Refining a minibinder against the flagellar protein FlgN

The target is FlgN from Gammaproteobacteria, possibly a single domain of it: MADTELLNLIETDINTCRQLLETLDLEFTALGERHIEQLQQLLQSKQPLLESLARNANRRTAILREHGHEASAEGFMAFAASAPDTARLAEQHQQLAALMETCQAANIRNGRLIRTNQVGVGSALNILRGNDGPALYNRSGSTTSSGSNRTYTRA

The starting design is a 93-residue minibinder: DDDDDDDDDELAEEMIEELKDNFGDDFLKEIAKEVEEAAKSKDEAKLAELKKKLEEREKKSKDETFKIQAKIALIILAFFLDNGSLSYALENN

Here is the predicted structure of the unmutated complex.
Amino acid sequence: MADTELLNLIETDINTCRQLLETLDLEFTALGERHIEQLQQLLQSKQPLLESLARNANRRTAILREHGHEASAEGFMAFAASAPDTARLAEQHQQLAALMETCQAANIRNGRLIRTNQVGVGSALNILRGNDGPALYNRSGSTTSSGSNRTYTRA
Amino acid sequence: DDDDDDDDDELAEEMIEELKDNFGDDFLKEIAKEVEEAAKSKDEAKLAELKKKLEEREKKSKDETFKIQAKIALIILAFFLDNGSLSYALENN
Repeated sequence: MADTELLNLIETDINTCRQLLETLDLEFTALGERHIEQLQQLLQSKQPLLESLARNANRRTAILREHGHEASAEGFMAFAASAPDTARLAEQHQQLAALMETCQAANIRNGRLIRTNQVGVGSALNILRGNDGPALYNRSGSTTSSGSNRTYTRA
Repeated sequence: DDDDDDDDDELAEEMIEELKDNFGDDFLKEIAKEVEEAAKSKDEAKLAELKKKLEEREKKSKDETFKIQAKIALIILAFFLDNGSLSYALENN
């Protein structure tokens, strides 16, 4: 049944997001410790999790379209309104969205750490060559003024 | 410093520019330029190709400074790829 398949896909992705969040938190620690080899291992561990999310997202889209609904949050809710357990479908769909947003925030946090002073190219070279210790290396002289004009607009 | 979380693309571009400014090796400078172009166009296939190219060169090199710089570049490149994958999953939920 399509509603059972959607529930299974969402439950799988909820578990995948929990594993991804754990991995992103380990990555944060490894970035702070400058553990380059562990970072490379963690990046490899994330890849199948991200691939699974993409595969399941494609399958959910296909199921919604096969049943005459738009591949969107509104289309999902319209499908759920006609299913035997509307509340469970709606609840799990919202839980998955919140977990995905949490994972995205964690990834952004890790990207900031890469940039600010712990794995940045200049700082890493200083550490590896006979470093000056970990004091905040904040040379602002090479800020890029690339003038960003786009952010992904997502809640 | 402009560290608002909704500026991920700007932060990523700053990391690429830092790579280009700090790399002494012409290969790494060219990789950084190609990564910047691919990231702007959201060409994930090109980013994956560049990642593989960088991995192969890192393995072959005997220059420890180059190998360390290449590993750092790989970590930054993975950030772009992972951010794209998460955005895709969010858009299709």

The site is a long, helical surface of FlgN. Binder helix 4 lies along hydrophobic target residues including L39, L43, L50 and M100, and the binder's C-terminus sits by target H93 and L96. Binder helix 1 covers the target's R112, I114 and R115. All structures and all changes in binding described here are computational predictions, and none has been checked by experiment. Each round applies several substitutions to the incumbent, the best design so far.

Round 1 tries D3E/D5E/M15L/S87N, which is predicted to be neutral. Leucine at binder position 15 rests against target I114 as methionine does, and N87 keeps the hydrogen bond to target Q104. The two acidic positions contribute little contact before or after. Similar chemistry seems to do similar work, and the starting design remains the incumbent.

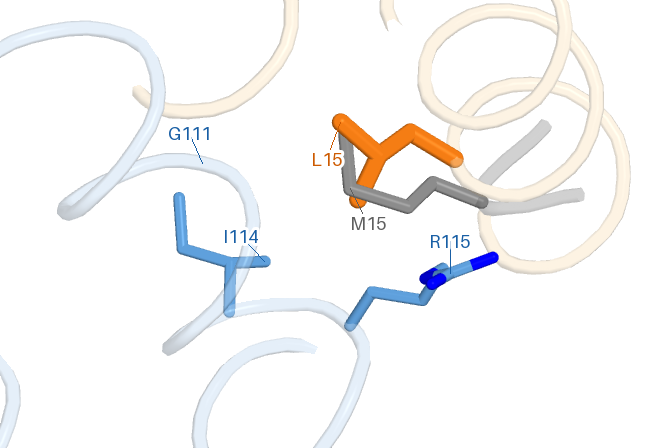
M15L beside target G111, I114 and R115, with the old side chain in gray, the new one in orange and target residues in blue. Each close-up shows one of several predicted models, with close polar atoms joined by dashes; some don't hold up in repeat predictions, and the text doesn't count them.

Round 2 introduces K51L/S85V/L86S/L90W, and computed binding falls sharply. The variant has no reliable placement on the target. In the incumbent, binder L86 sits among target L50, C103 and Q104, while binder L90 meets target M100 and E101. Serine may leave the first site underfilled and tryptophan may crowd the second, but these effects cannot be separated. The set is discarded.

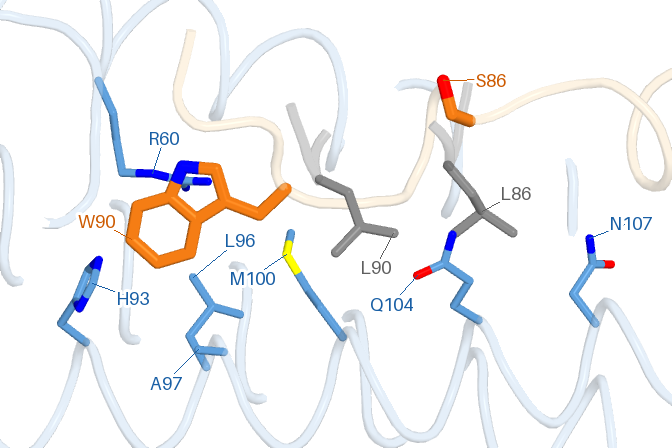
L90W and L86S with target R60, H93, L96, A97, M100, Q104 and N107.

In round 3, D3Y/N22Y/I75F/F79Y makes the design much less likely to bind, by the model. Again no dependable pose emerges, and nothing is kept. Binder I75 normally lies against target L39, and binder F79 against target N107 and G111. Glycine lets a ring come close to the target's backbone, so there may be little room for the extra hydroxyl of tyrosine.

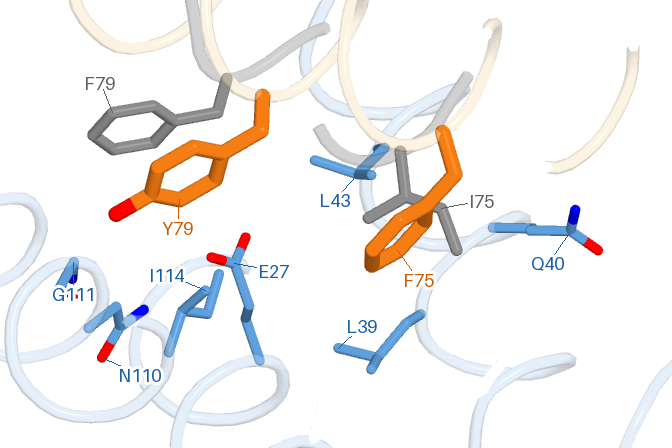
F79Y and I75F with target residues including L39, L43, G111 and I114.

Round 4 applies E18N/I68A/L86F/N93L, which is predicted to stabilize the complex. Binder F86 retains the leucine's contacts and also reaches target L20, L24 and N107, suggesting that the ring fills a largely hydrophobic pocket more completely. At the binder's C-terminus, L93 gives up a hydrogen bond to target R60, keeps the backbone hydrogen bond to target H93, and adds A97 to its target neighbors L96 and M100.

In helix 1, binder N18 settles against target Q118, while in helix 4 the smaller A68 still meets target L128. One possible cost is that binder D82 now lies near the like-charged target E27. Better nonpolar packing plausibly explains the gain, although no substitution is tested alone. All four enter the new incumbent.

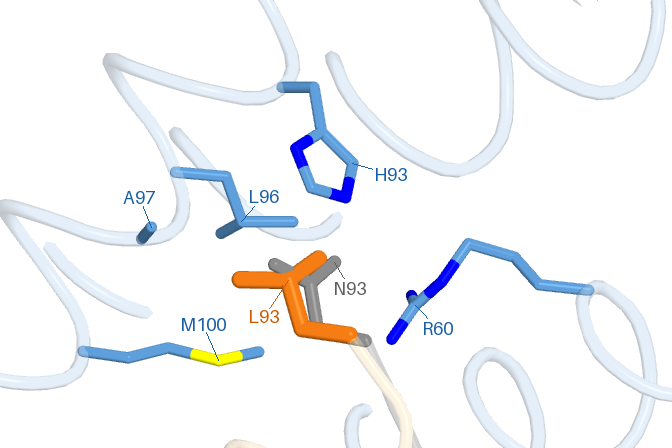
N93L with target R60, H93, L96, A97 and M100.

Round 5 tests T65E/Y88F, and computed binding is essentially unchanged. Binder E65 forms a salt bridge with target R129, where threonine has no lasting contact. Binder F88 stays against target A54 and N58 but lacks the hydroxyl to hydrogen-bond with the latter. The gain and loss may cancel, or both may be small. The incumbent stands.

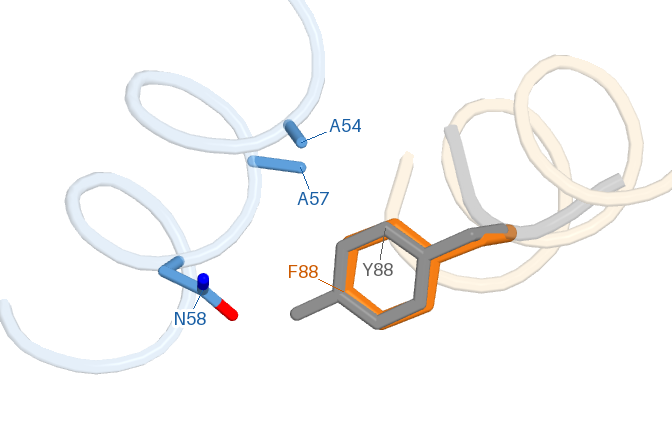
Y88F with target A54, A57 and N58.

With E58Y/I72E in round 6, the modelled interaction gets weaker. Binder position 58, in helix 3, stays clear of the target. Position 72 exchanges nonpolar contact with target A124 for packing and a hydrogen bond with target Q118. That bond may not repay the cost of drawing a charged group partly out of water, though an indirect effect of E58Y is also possible. Neither substitution is retained.

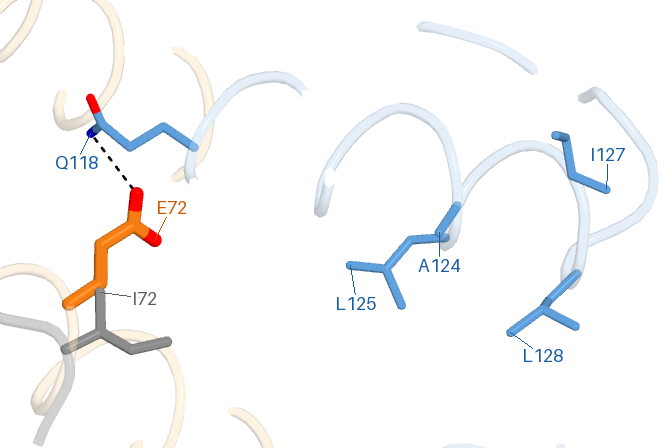
I72E with target Q118, A124, L125, I127 and L128.

Round 7 brings N22I/D82Y/N83L/L90F, which is predicted to destabilize the complex greatly. Binder Y82 reaches target L20, L24 and N107 but forfeits the aspartate's salt bridge to target K46. The binder shifts, and its S85, F86 and A89 lose contact with target L50, L24 and M100, respectively. The tyrosine may be competing for the pocket that F86 already occupies. The variant is dropped.

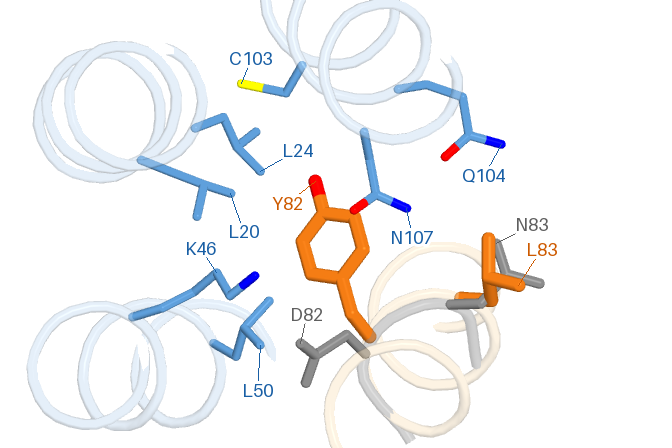
D82Y and N83L with target residues including L20, L24, K46, L50 and N107.

In round 8, E14D/M15L/Y88S/L93V sends computed binding far down. The shorter D14 no longer pairs with target R115, and S88 loses the tyrosine's contacts with target A54 and N58. Binder V93 keeps its nonpolar neighbors but lets go of target H93, and the pose moves. Shortening side chains at both ends of the interface probably loosens the whole fit. The incumbent is unchanged.

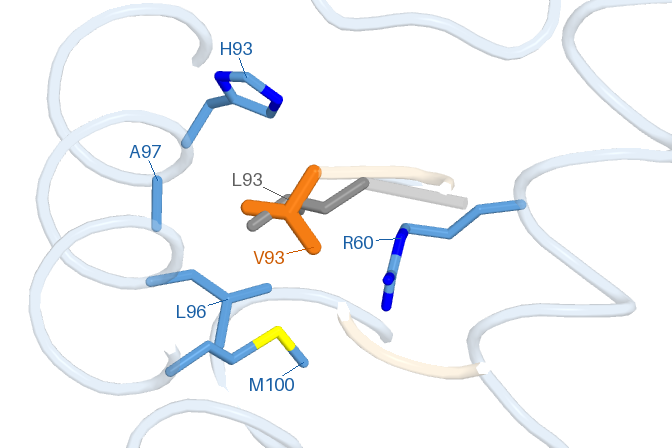
L93V with target R60, H93, L96, A97 and M100.

Round 9 tries A68S/K71V/I72E/N83S, and the modelled interaction becomes much weaker. The binder cannot be placed with confidence, so only the old contacts offer clues. Its K71 lies along target I36 and Q40, which valine may be too short to reach, and glutamate again puts a charge where isoleucine meets target A124. None of these substitutions is carried forward.

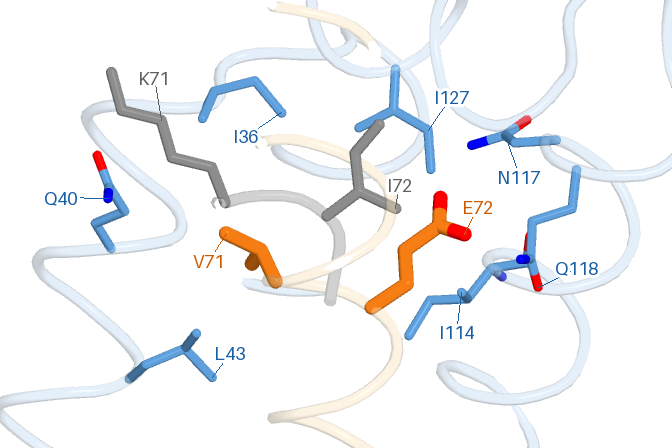
I72E and K71V, laid onto the earlier design's pose, with target residues including I36, Q40, I114 and Q118.

Round 10 makes N18T/E64D/Y88L/L93Y, a set predicted to be strongly deleterious. No trustworthy pose results. Leucine at binder position 88 cannot supply the side-chain hydrogen bond to target N58, and tyrosine at 93 may be too bulky for the space by target L96, A97 and M100. The incumbent stays.

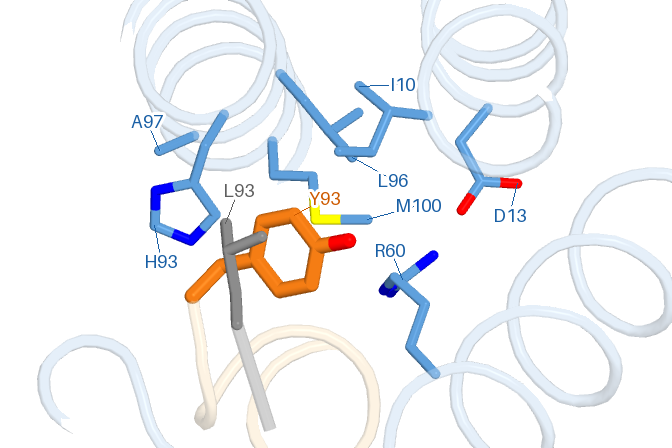
L93Y with target residues including R60, H93, L96, A97 and M100.

Round 11 introduces N22Q/G24N/I72S/S85T, and computed binding goes up. The local changes explain little: binder Q22 grazes target Q118, N24 makes no lasting contact, S72 leaves target A124, and T85 stays on target L50. However, the pose shifts. Binder M15 gains target R115, binder F86 gains target L53, binder Y88 moves from target A54 to A57, and binder D82 draws away from target E27. The benefit may come from this resettling, and all four substitutions pass into the incumbent.

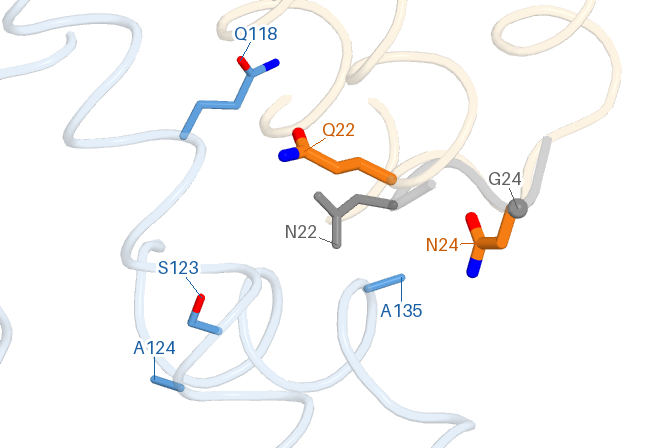
N22Q and G24N with target Q118, S123, A124 and A135.

In round 12, A78I/F79V/L90Q/L93I leaves the design far less likely to bind, by the model. Its position on the target is uncertain. Isoleucine may crowd the spot where binder A78 meets target L43, valine probably cannot span target N107, G111 and I114 as F79 does, and glutamine brings a polar group toward target M100. The set is rejected.

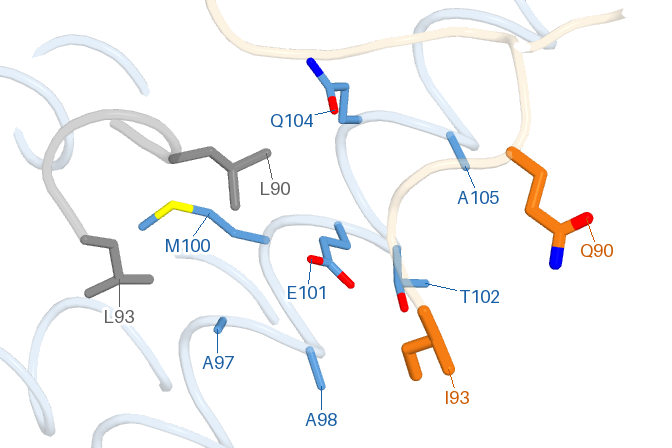
L93I and L90Q, laid onto the earlier design's pose, with target residues including A97, M100, E101 and Q104.

Round 13 tests L19M/S72Q, and the modelled interaction gets stronger. Binder M19 only brushes target Q118, as leucine does, while the longer Q72 now comes just within reach of the same residue. Elsewhere, binder F79 adds contact with target I108. These modest changes do not clearly account for the gain, though a snugger fit around target Q118 is possible. Both substitutions are kept.

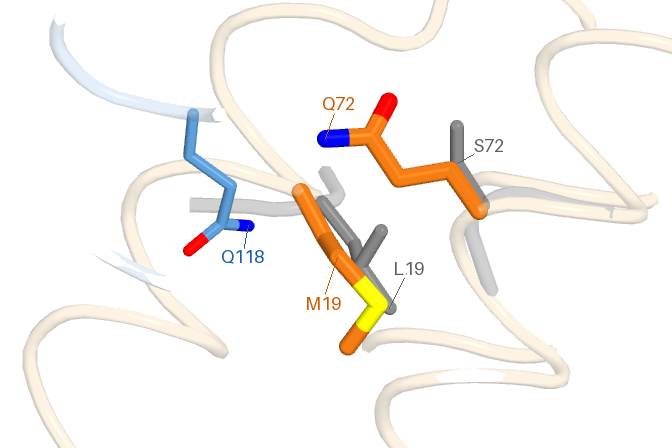
S72Q and L19M with target Q118.

Round 14 applies E14I/M15S/Q22S/L93M, which is predicted to destabilize the complex severely. Binder I14 still touches target R115 but cannot form a salt bridge. Binder S15 loses the methionine's hold on target I114, R115 and Q118, and the incumbent's hydrogen bonds from N18 and Q22 to target Q118 disappear as the pose shifts. Since M93 preserves the leucine's contacts, helix 1 is the likelier source of the loss. The incumbent is retained.

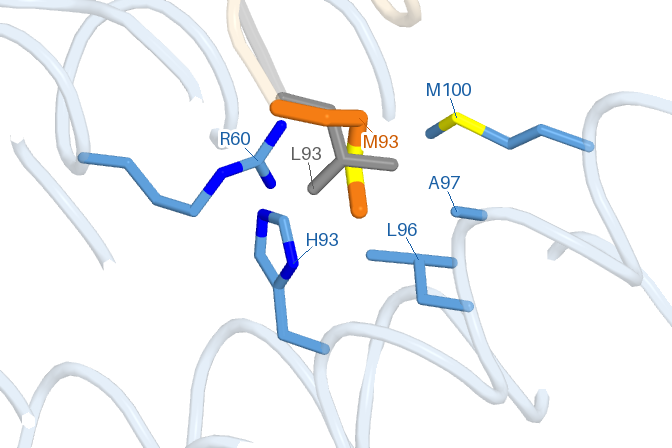
L93M with target R60, H93, L96, A97 and M100.

With Q72A/L93M in round 15, computed binding goes down. Binder M93 again keeps the same partners. Binder A72 loses the glutamine's light contact with target Q118, and binder N18 loses its hydrogen bond to that residue. Q72 may help organize this polar cluster, or the flexible methionine may fit less well than leucine. Neither substitution is adopted.

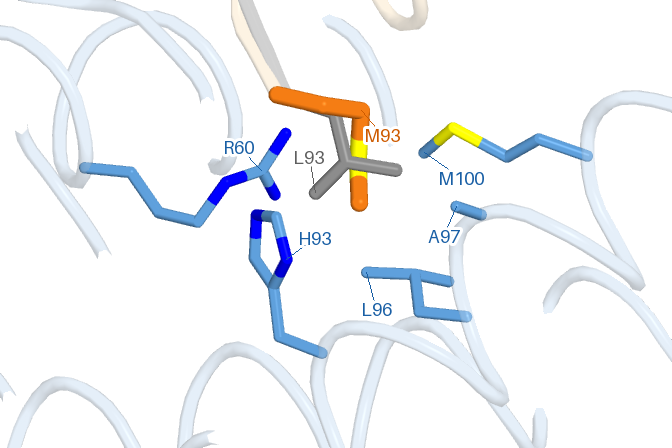
L93M beside target R60, H93, L96, A97 and M100.

Round 16 tries D5E/D8Q/M15Q/T85S, which is predicted to be highly deleterious. Binder S85 still meets target L50, but Q15 makes none of the methionine's contacts. In the shifted pose, binder L11 and E14 also stop packing against target R115. Glutamine resembles methionine in length, so its polarity may be what unsettles helix 1 near target I114. The variant is set aside.

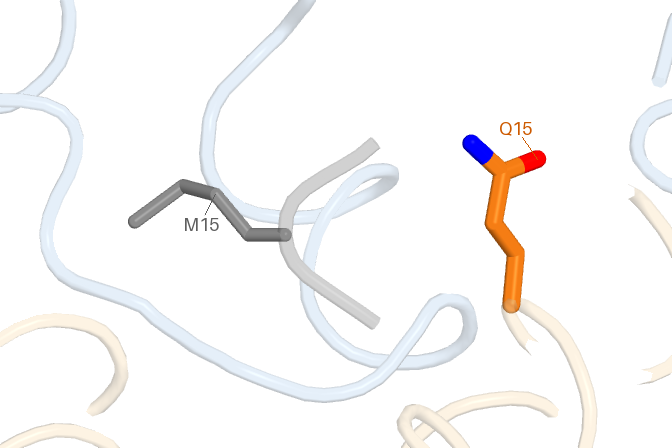
M15Q, with the old binder laid onto the new pose and no target residue close enough to be drawn.

In round 17, D8E/E14Q/Q22P/F79Y makes the modelled interaction far weaker. Binder Q14 loses the salt bridge to target R115, and Y79 keeps only target I114 among the phenylalanine's partners. Binder P22 touches target G122 instead of bonding to the backbone of target Q118, and proline may also distort helix 1. The pose moves, and binder M15 and N18 lose their hydrogen bonds to target Q118. The incumbent holds.

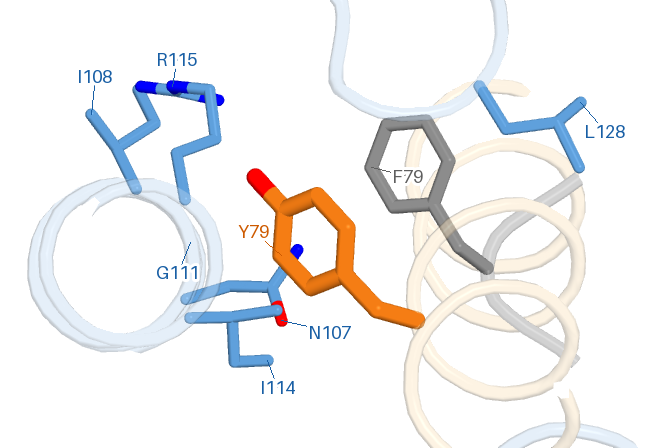
F79Y with target N107, I108, G111, I114, R115 and L128.

The best design overall is the incumbent from round 13, which carries E18N/L19M/N22Q/G24N/I68A/I72Q/S85T/L86F/N93L. Its interface is modelled with confidence, and its predicted binding is far better than that of the starting design.

Its sequence is: DDDDDDDDDELAEEMIENMKDQFNDDFLKEIAKEVEEAAKSKDEAKLAELKKKLEEREKKSKDETFKAQAKQALIILAFFLDNGTFSYALENL

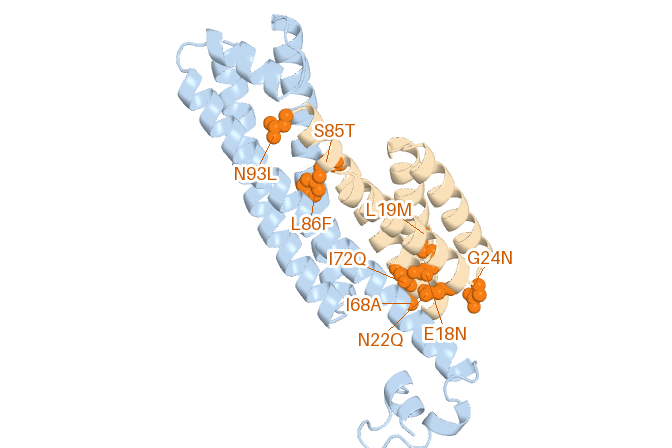
The whole final complex, with the target in pale blue, the binder in pale orange and side chains that differ from the start as orange spheres.

For this target, the predictions favor a closely fitted, mostly nonpolar face on binder helix 4. It places F86 in the pocket lined by target L20, L24, L50 and L53, F79 over target G111 and I114, I75 and the small A78 against target L39 and L43, and leucines at 90 and 93 around target M100. Polar groups complete this face, with binder D82 pairing with target K46, and binder S87 and Y88 hydrogen-bonding to target Q104 and N58. Asparagine at 87 and phenylalanine at 88 appear to be tolerated.

On binder helix 1, the predictions favor glutamate at 14 for target R115 and a sizeable hydrophobic residue at 15 for target I114. Around target Q118 they favor uncharged amides at binder positions 18, 22 and 72. They disfavor designs with glutamate at 72, polar residues at 15, tyrosine or valine at 79, aromatic rings at 82, 90 or 93, or the loss of the salt bridge at 14 or 82. Because every round combines substitutions, each of these preferences is an inference from groups of changes.